The surface this binder covers is mostly a helical stretch of a muconolactone isomerase domain-containing protein from Actinomycetota, where exposed prolines and other nonpolar patches lie among charged side chains.

Target sequence: MEFLVLSERDLVNFSLADFEPYIPGETNTIRRLYGEGKVRNIWLRGDTRGVCFILEAQDAAEAQAIIDALPLAQAKMSSFQLIPLNPYGGFAQQQ

Starting minibinder, 83 residues: GEENMKESKHVNEFGAPWIDVTYGDKFVMGVMRSFEDPEFFVAYIYPVDKPNKFKKYKIEKDTIEEAVEEGKKYLLEFVKENQ

The two are predicted to dock like this:
Amino acid sequence: MEFLVLSERDLVNFSLADFEPYIPGETNTIRRLYGEGKVRNIWLRGDTRGVCFILEAQDAAEAQAIIDALPLAQAKMSSFQLIPLNPYGGFAQQQ
Amino acid sequence: GEENMKESKHVNEFGAPWIDVTYGDKFVMGVMRSFEDPEFFVAYIYPVDKPNKFKKYKIEKDTIEEAVEEGKKYLLEFVKENQ
């Protein structure tokens, strides 16, 4: 299944400098998930400090477990929104 | 040894370079210019499975390449202490 993940850094309770120690671990974790095919596409958000990515997981419970294991999620320094995605059938005749 | 190390070069969201050094599949070091004290580099060294259990090293060098070479000594020490 595919999920849309939206993240946002908590810049109310934390300064940008507070994130510095977590940047290497977060980036390394995302790189490994990308290489494993669990993160498909990832972008920096243009509207806030955070990322937007497509997550592959068996179900919502696995998707949430992958998110909860991220360094910034563990540190409670970012918020995450998980949105399950369904195929768009409006373009194809054979679907 | 250093033969187990792989470097990768990255750019942060501000366009500044930082370098990731992996030791096998178990340990990582990230080297960057300090946000709080830009005259220095910092190295964050951590186990892959516990990235939030990092150690910070302040590095006084002129270039990121020199800072990475100093950081590799700390990475080897960290590996020996955490095997």

The binder meets this surface with several strands and their connecting loops. All structures and outcomes here come from computation, with nothing measured at the bench. Each design is built on the running best and compared with it, beginning with the starting sequence.

The flag on Y44W is a possible affinity loss. Tyr44, on the binder's fourth strand, hydrogen-bonds to target Glu20 and rests against Glu20 and Pro21. Trp44 instead meets target Pro24 and Asn28, with the binder in a different pose. The larger ring, lacking the hydroxyl, probably cannot fit the original arrangement.

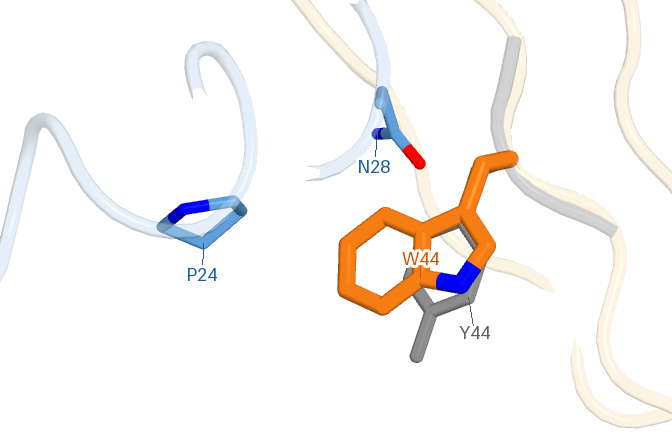
Y44W near target Pro24 and Asn28, with the old binder laid onto the new pose, the old side chain gray, the new one orange and target residues blue. Throughout, dashed lines are the polar contacts of just the one model drawn; a bond that most other predictions lack is treated as absent in the text.

In the F54E variant, predicted binding is far weaker than in the running best. The binder's loop residue Phe54 lies against target Pro21 and Tyr22. With glutamate the pose changes, and the new side chain touches target Pro24 and hydrogen-bonds to Asn28. A carboxylate is presumably a poor cover for those two rings.

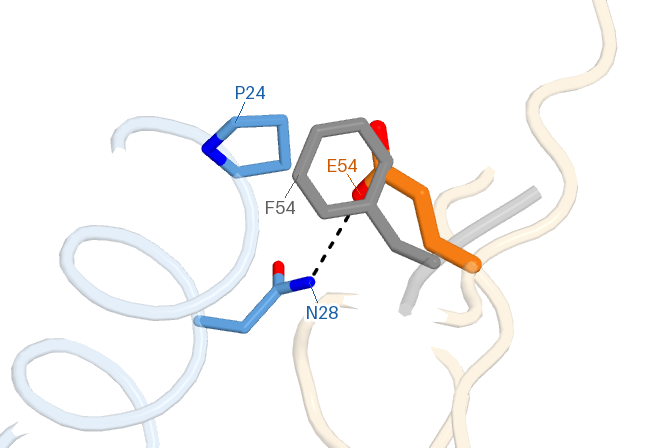
F54E with target Pro24 and Asn28, the old binder overlaid on the new pose.

V48D, when placed in the running best, shifts predicted binding favorably. Val48, in a binder loop, only grazes target Arg32, while Asp48 forms a salt bridge with it, a likely source of the gain. Hydrogen bonds also appear from binder Ser8 to target Arg31 and from binder Tyr46 to target Asn28. V48D is carried forward.

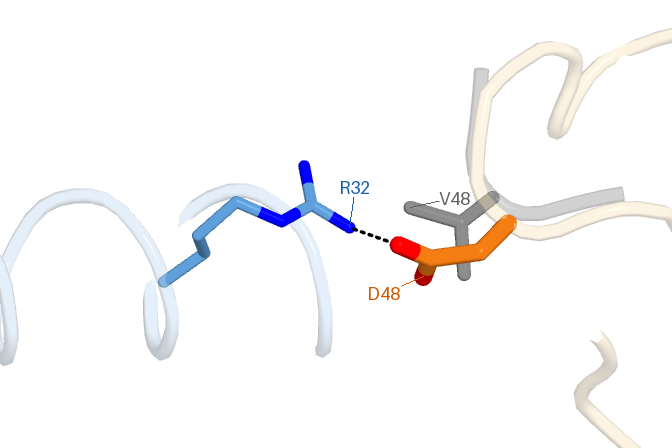
V48D beside target Arg32.

The modelled interface after F14Y is plausibly as stable as before. Either ring at this binder loop position leans on target Arg49, and the added hydroxyl gains no evident partner. Phe14 stays.

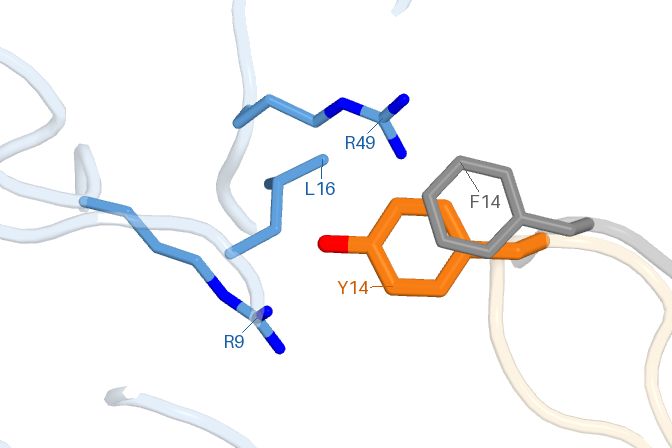
F14Y with target Arg9, Leu16 and Arg49.

Y46L is flagged for a large predicted affinity loss. Tyr46, on the binder's fourth strand, covers target Pro24 and Gly25 and hydrogen-bonds to their backbone and to Asn28. Leucine hardly reaches Pro24 and Asn28, and the binder also loses contacts with target Arg31 and a salt bridge to Arg49, despite some new packing elsewhere. Glycine leaves the helix backbone exposed, which may suit a flat ring better than a branched chain.

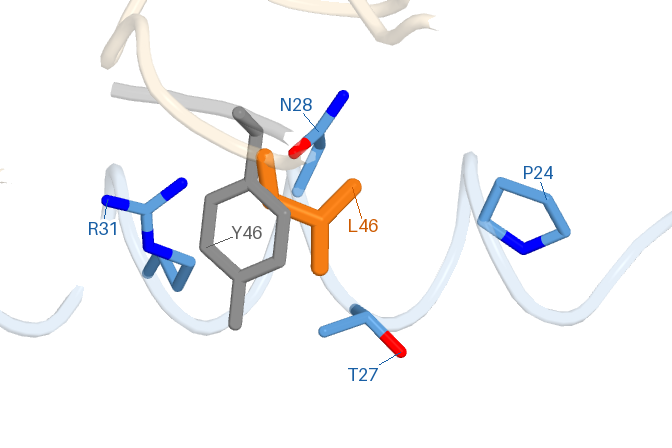
Y46L with target Pro24, Thr27, Asn28 and Arg31, the old binder overlaid on the new pose.

With F14P, the bond with the target is expected to be weaker than in the running best. Binder Phe14 rests on target Arg49, whereas proline keeps no lasting contact, and binder Ser8 loses its hydrogen bond to target Arg31. Proline may be too short, or may restrict the loop's shape.

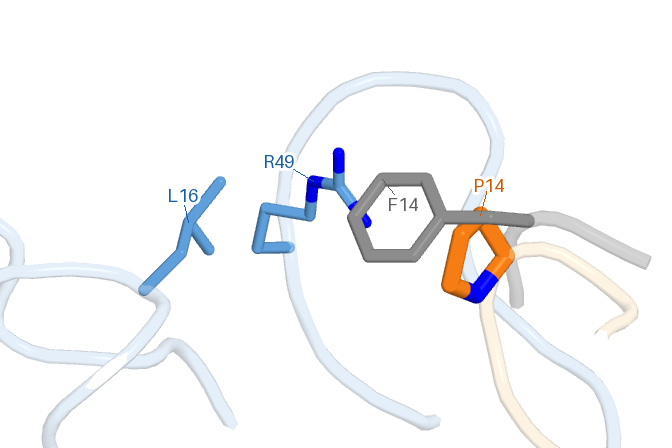
F14P near target Leu16 and Arg49.

Putting N52V into the running best shifts computed binding sharply for the worse. Both side chains fit against target Tyr22 and Pro71 from a binder loop, but only asparagine hydrogen-bonds to the Pro71 backbone. The bonds from binder Ser8 to target Arg31 and binder Tyr46 to target Asn28 also vanish, suggesting that the amide helps position the binder.

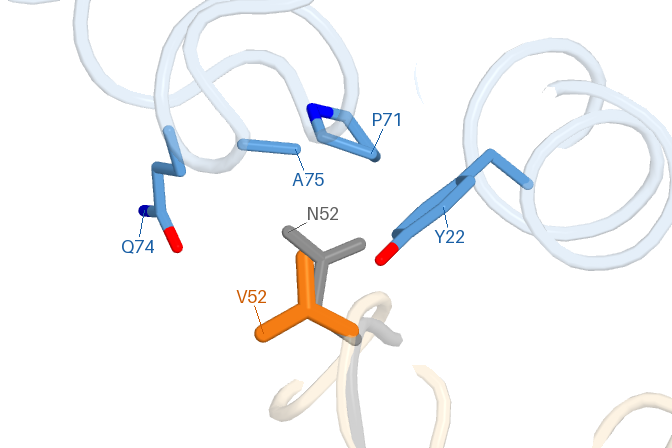
N52V among target Tyr22, Pro71, Gln74 and Ala75.

After D20G, the interface is predicted to be more stable. Asp20, on the binder's second strand, has a salt bridge to target Arg31 and a hydrogen bond to Asn28. Glycine gives up both, and binder Ser8 and His10 lose their hydrogen bonds to Arg31. In exchange, binder Val28 reaches target Pro24, Phe35 reaches target Leu16, and Tyr46 bonds to the target's Pro21 backbone. Removing the side chain may let the sheet settle more snugly. D20G joins the running best.

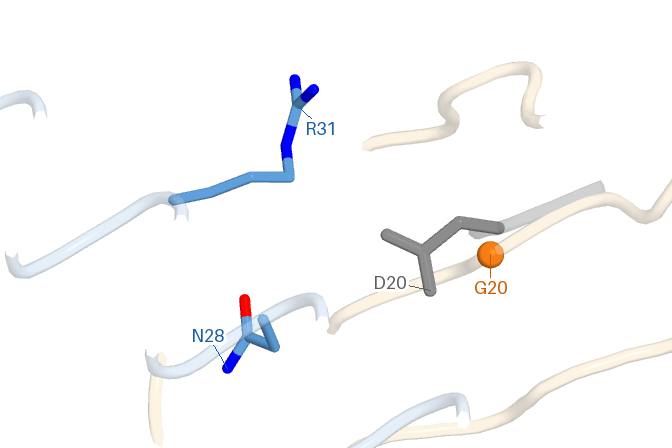
D20G with target Asn28 and Arg31.

D48V raises a flag for a possible loss of predicted affinity. In this background binder Asp48 hydrogen-bonds to target Asn28, which valine merely brushes. Binder Tyr46 also slips from target Pro21 toward Pro24. Aspartate's ability to find a polar partner again seems useful, and it stays for this round.

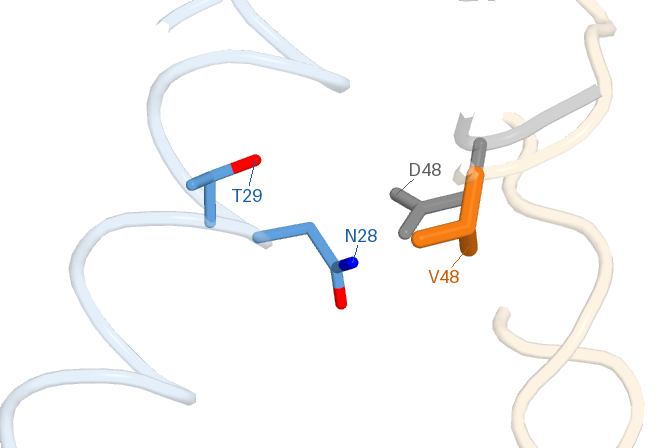
D48V near target Asn28 and Thr29.

The V42E variant is modelled as binding far more weakly than the running best. Val42, on the binder's fourth strand, sits just at the edge of target Glu20. Glutamate brings a second negative charge close, and binder Tyr44 loses its hydrogen bond to Glu20. Repulsion, perhaps along with added bulk, is the likely cause.

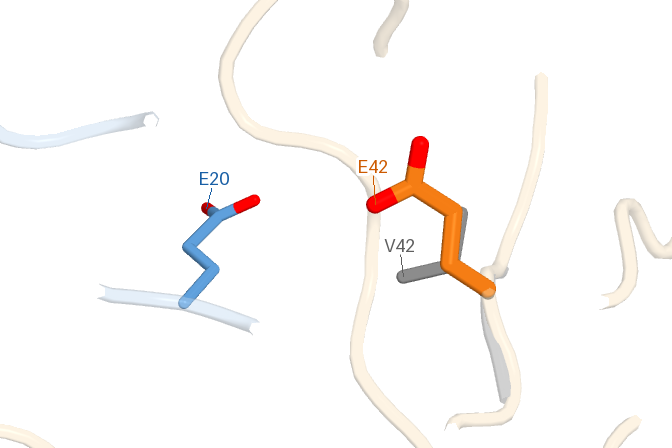
V42E beside target Glu20.

F35E, added to the running best, shifts predicted binding unfavorably. The binder's loop residue Phe35 covers target Leu16 and Ala17 while its backbone hydrogen-bonds to Glu20. Glutamate keeps that bond and the Ala17 contact, but lets go of Leu16 and puts a like charge near Glu20. Both changes probably contribute.

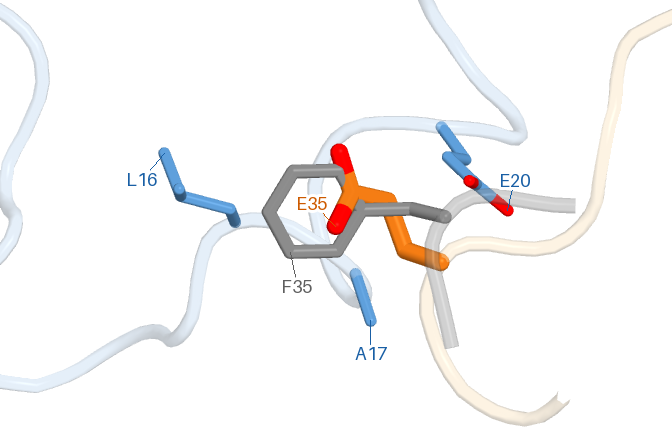
F35E with target Leu16, Ala17 and Glu20.

The computed interface after V42I is plausibly less stable. Binder Val42 makes marginal contact with target Glu20, and isoleucine has no consistent target contact. The contacts don't explain the loss, though both larger residues tried here fare worse, so space may be limited.

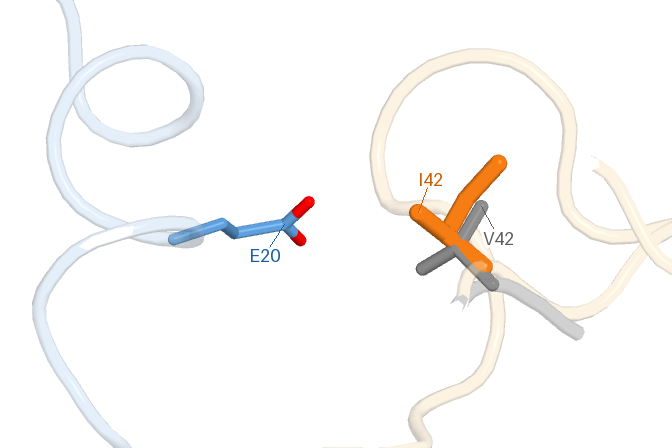
V42I next to target Glu20.

For E13P+P51I, the flag is a large predicted drop in affinity. Binder Glu13 forms salt bridges with target Arg9 and Arg49, while proline only rests against Arg9. In another binder loop, Pro51 touches target Tyr22, Pro71 and Gln74, and isoleucine touches Gly25 and Pro71. The lost charge pairs are a reasonable suspect, but neither mutation is tested alone.

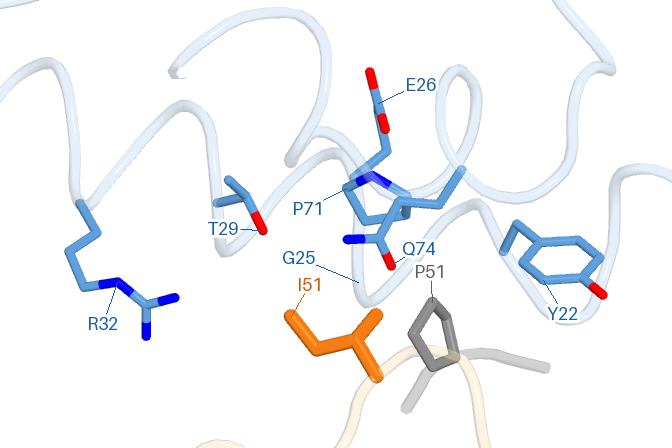
P51I with target residues including Tyr22, Gly25, Pro71 and Gln74.

In the V28W+E36D variant, the expected hold on the target is weaker than in the running best. Trp28, on the binder's third strand, contacts target Pro24 and Asn28 just as valine does, so the bulk adds no partner. In the binder loop, shortening Glu36 to aspartate nearly removes its contact with target Ala17. Binder Tyr46 also loses target Pro21. Either mutation could be responsible.

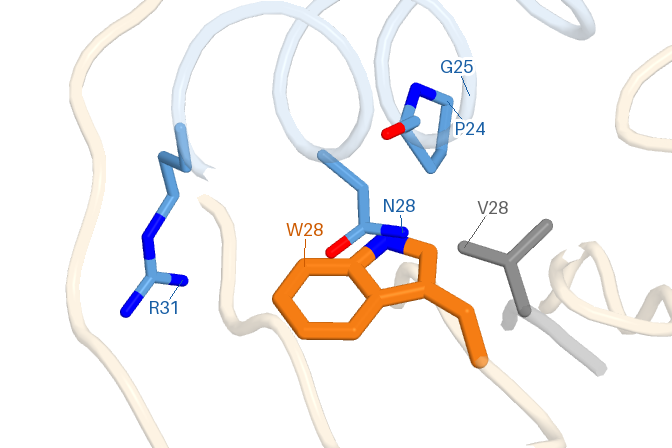
V28W with target Pro24, Gly25, Asn28 and Arg31.

Y46F+D48V, when placed in the running best, moves predicted binding in a favorable direction. Binder Tyr46 lies on target Pro21 and Gly25 and hydrogen-bonds to their backbone, whereas Phe46 lies on Pro24 and Gly25 without those bonds. Binder residue 48 trades a hydrogen bond to target Asn28 for packing against Arg32. Since D48V alone is unfavorable in this same background, the gain points to Y46F, at least alongside Val48. The ring may seat more freely with no hydroxyl to satisfy. Both mutations are carried forward.

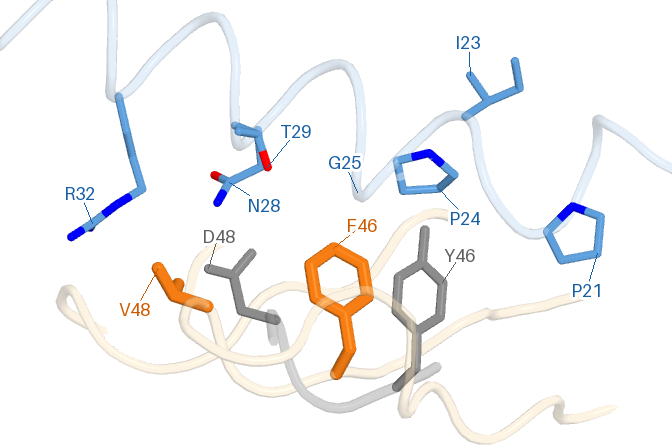
Y46F+D48V with target residues including Pro21, Pro24, Gly25, Asn28 and Arg32.

After F14E, the modelled interface is about as stable as before. Binder Phe14 now nestles against target Leu16, Phe19 and Arg49, and glutamate replaces that packing with a salt bridge to Arg49. The exchange appears roughly even, and Phe14 is kept.

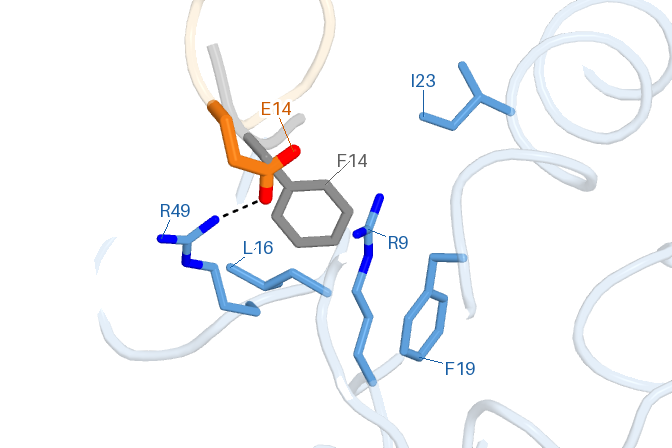
F14E among target Arg9, Leu16, Phe19, Ile23 and Arg49.

R33L is flagged as a possible no-op for predicted affinity. At this position on the binder's third strand, arginine and leucine alike only skim target Glu20, so there is probably little to gain or lose. Arg33 stays.

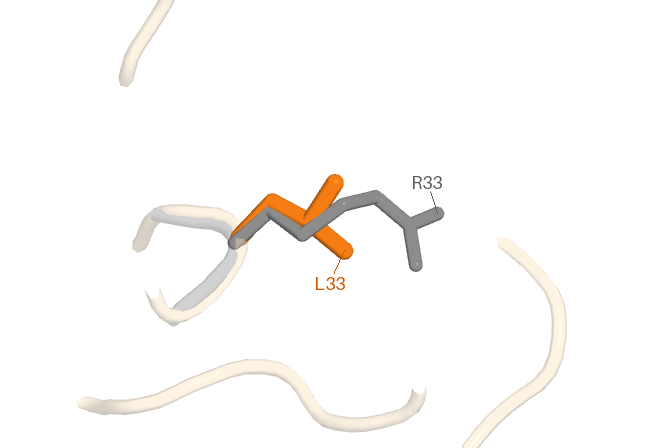
R33L, with no target residue near enough to be drawn.

The overall best is the design produced by Y46F+D48V, with predicted binding far better than the start's. Because position 48 returns to valine, its net changes are D20G+Y46F.

Final sequence: GEENMKESKHVNEFGAPWIGVTYGDKFVMGVMRSFEDPEFFVAYIFPVDKPNKFKKYKIEKDTIEEAVEEGKKYLLEFVKENQ

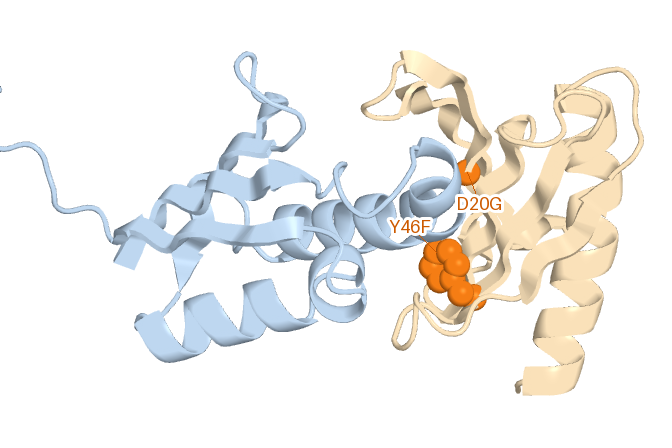
The final complex, with the target pale blue, the binder pale orange and side chains that differ from the start as orange spheres.

Against this target, the predictions favor aromatic rings laid along the helix from Pro21 to Gly25. On the binder, that means Tyr44 bonding to target Glu20, Phe46 over target Pro24 and Gly25, and Phe54 against target Pro21 and Tyr22. They also favor nonpolar Phe35 over target Leu16 and Ala17, and an amide at binder position 52 for the target's Pro71 backbone. Binder Trp18 and Met32 add packing but are never varied, and Glu13 pairs with target Arg9, though its separate value is untested.

Elsewhere on the binder, the predictions prefer glycine to aspartate at 20, despite the lost salt bridge, and valine to the larger residues tried at 42. Position 14 accepts phenylalanine, tyrosine or glutamate, all of which reach target Arg49. Aspartate beats valine at 48 alongside Tyr46, but is untried with Phe46. The choices they disfavor are acidic side chains near target Glu20, proline at 14, tryptophan at 44, valine at 52, and loss of the ring at 46 or 54.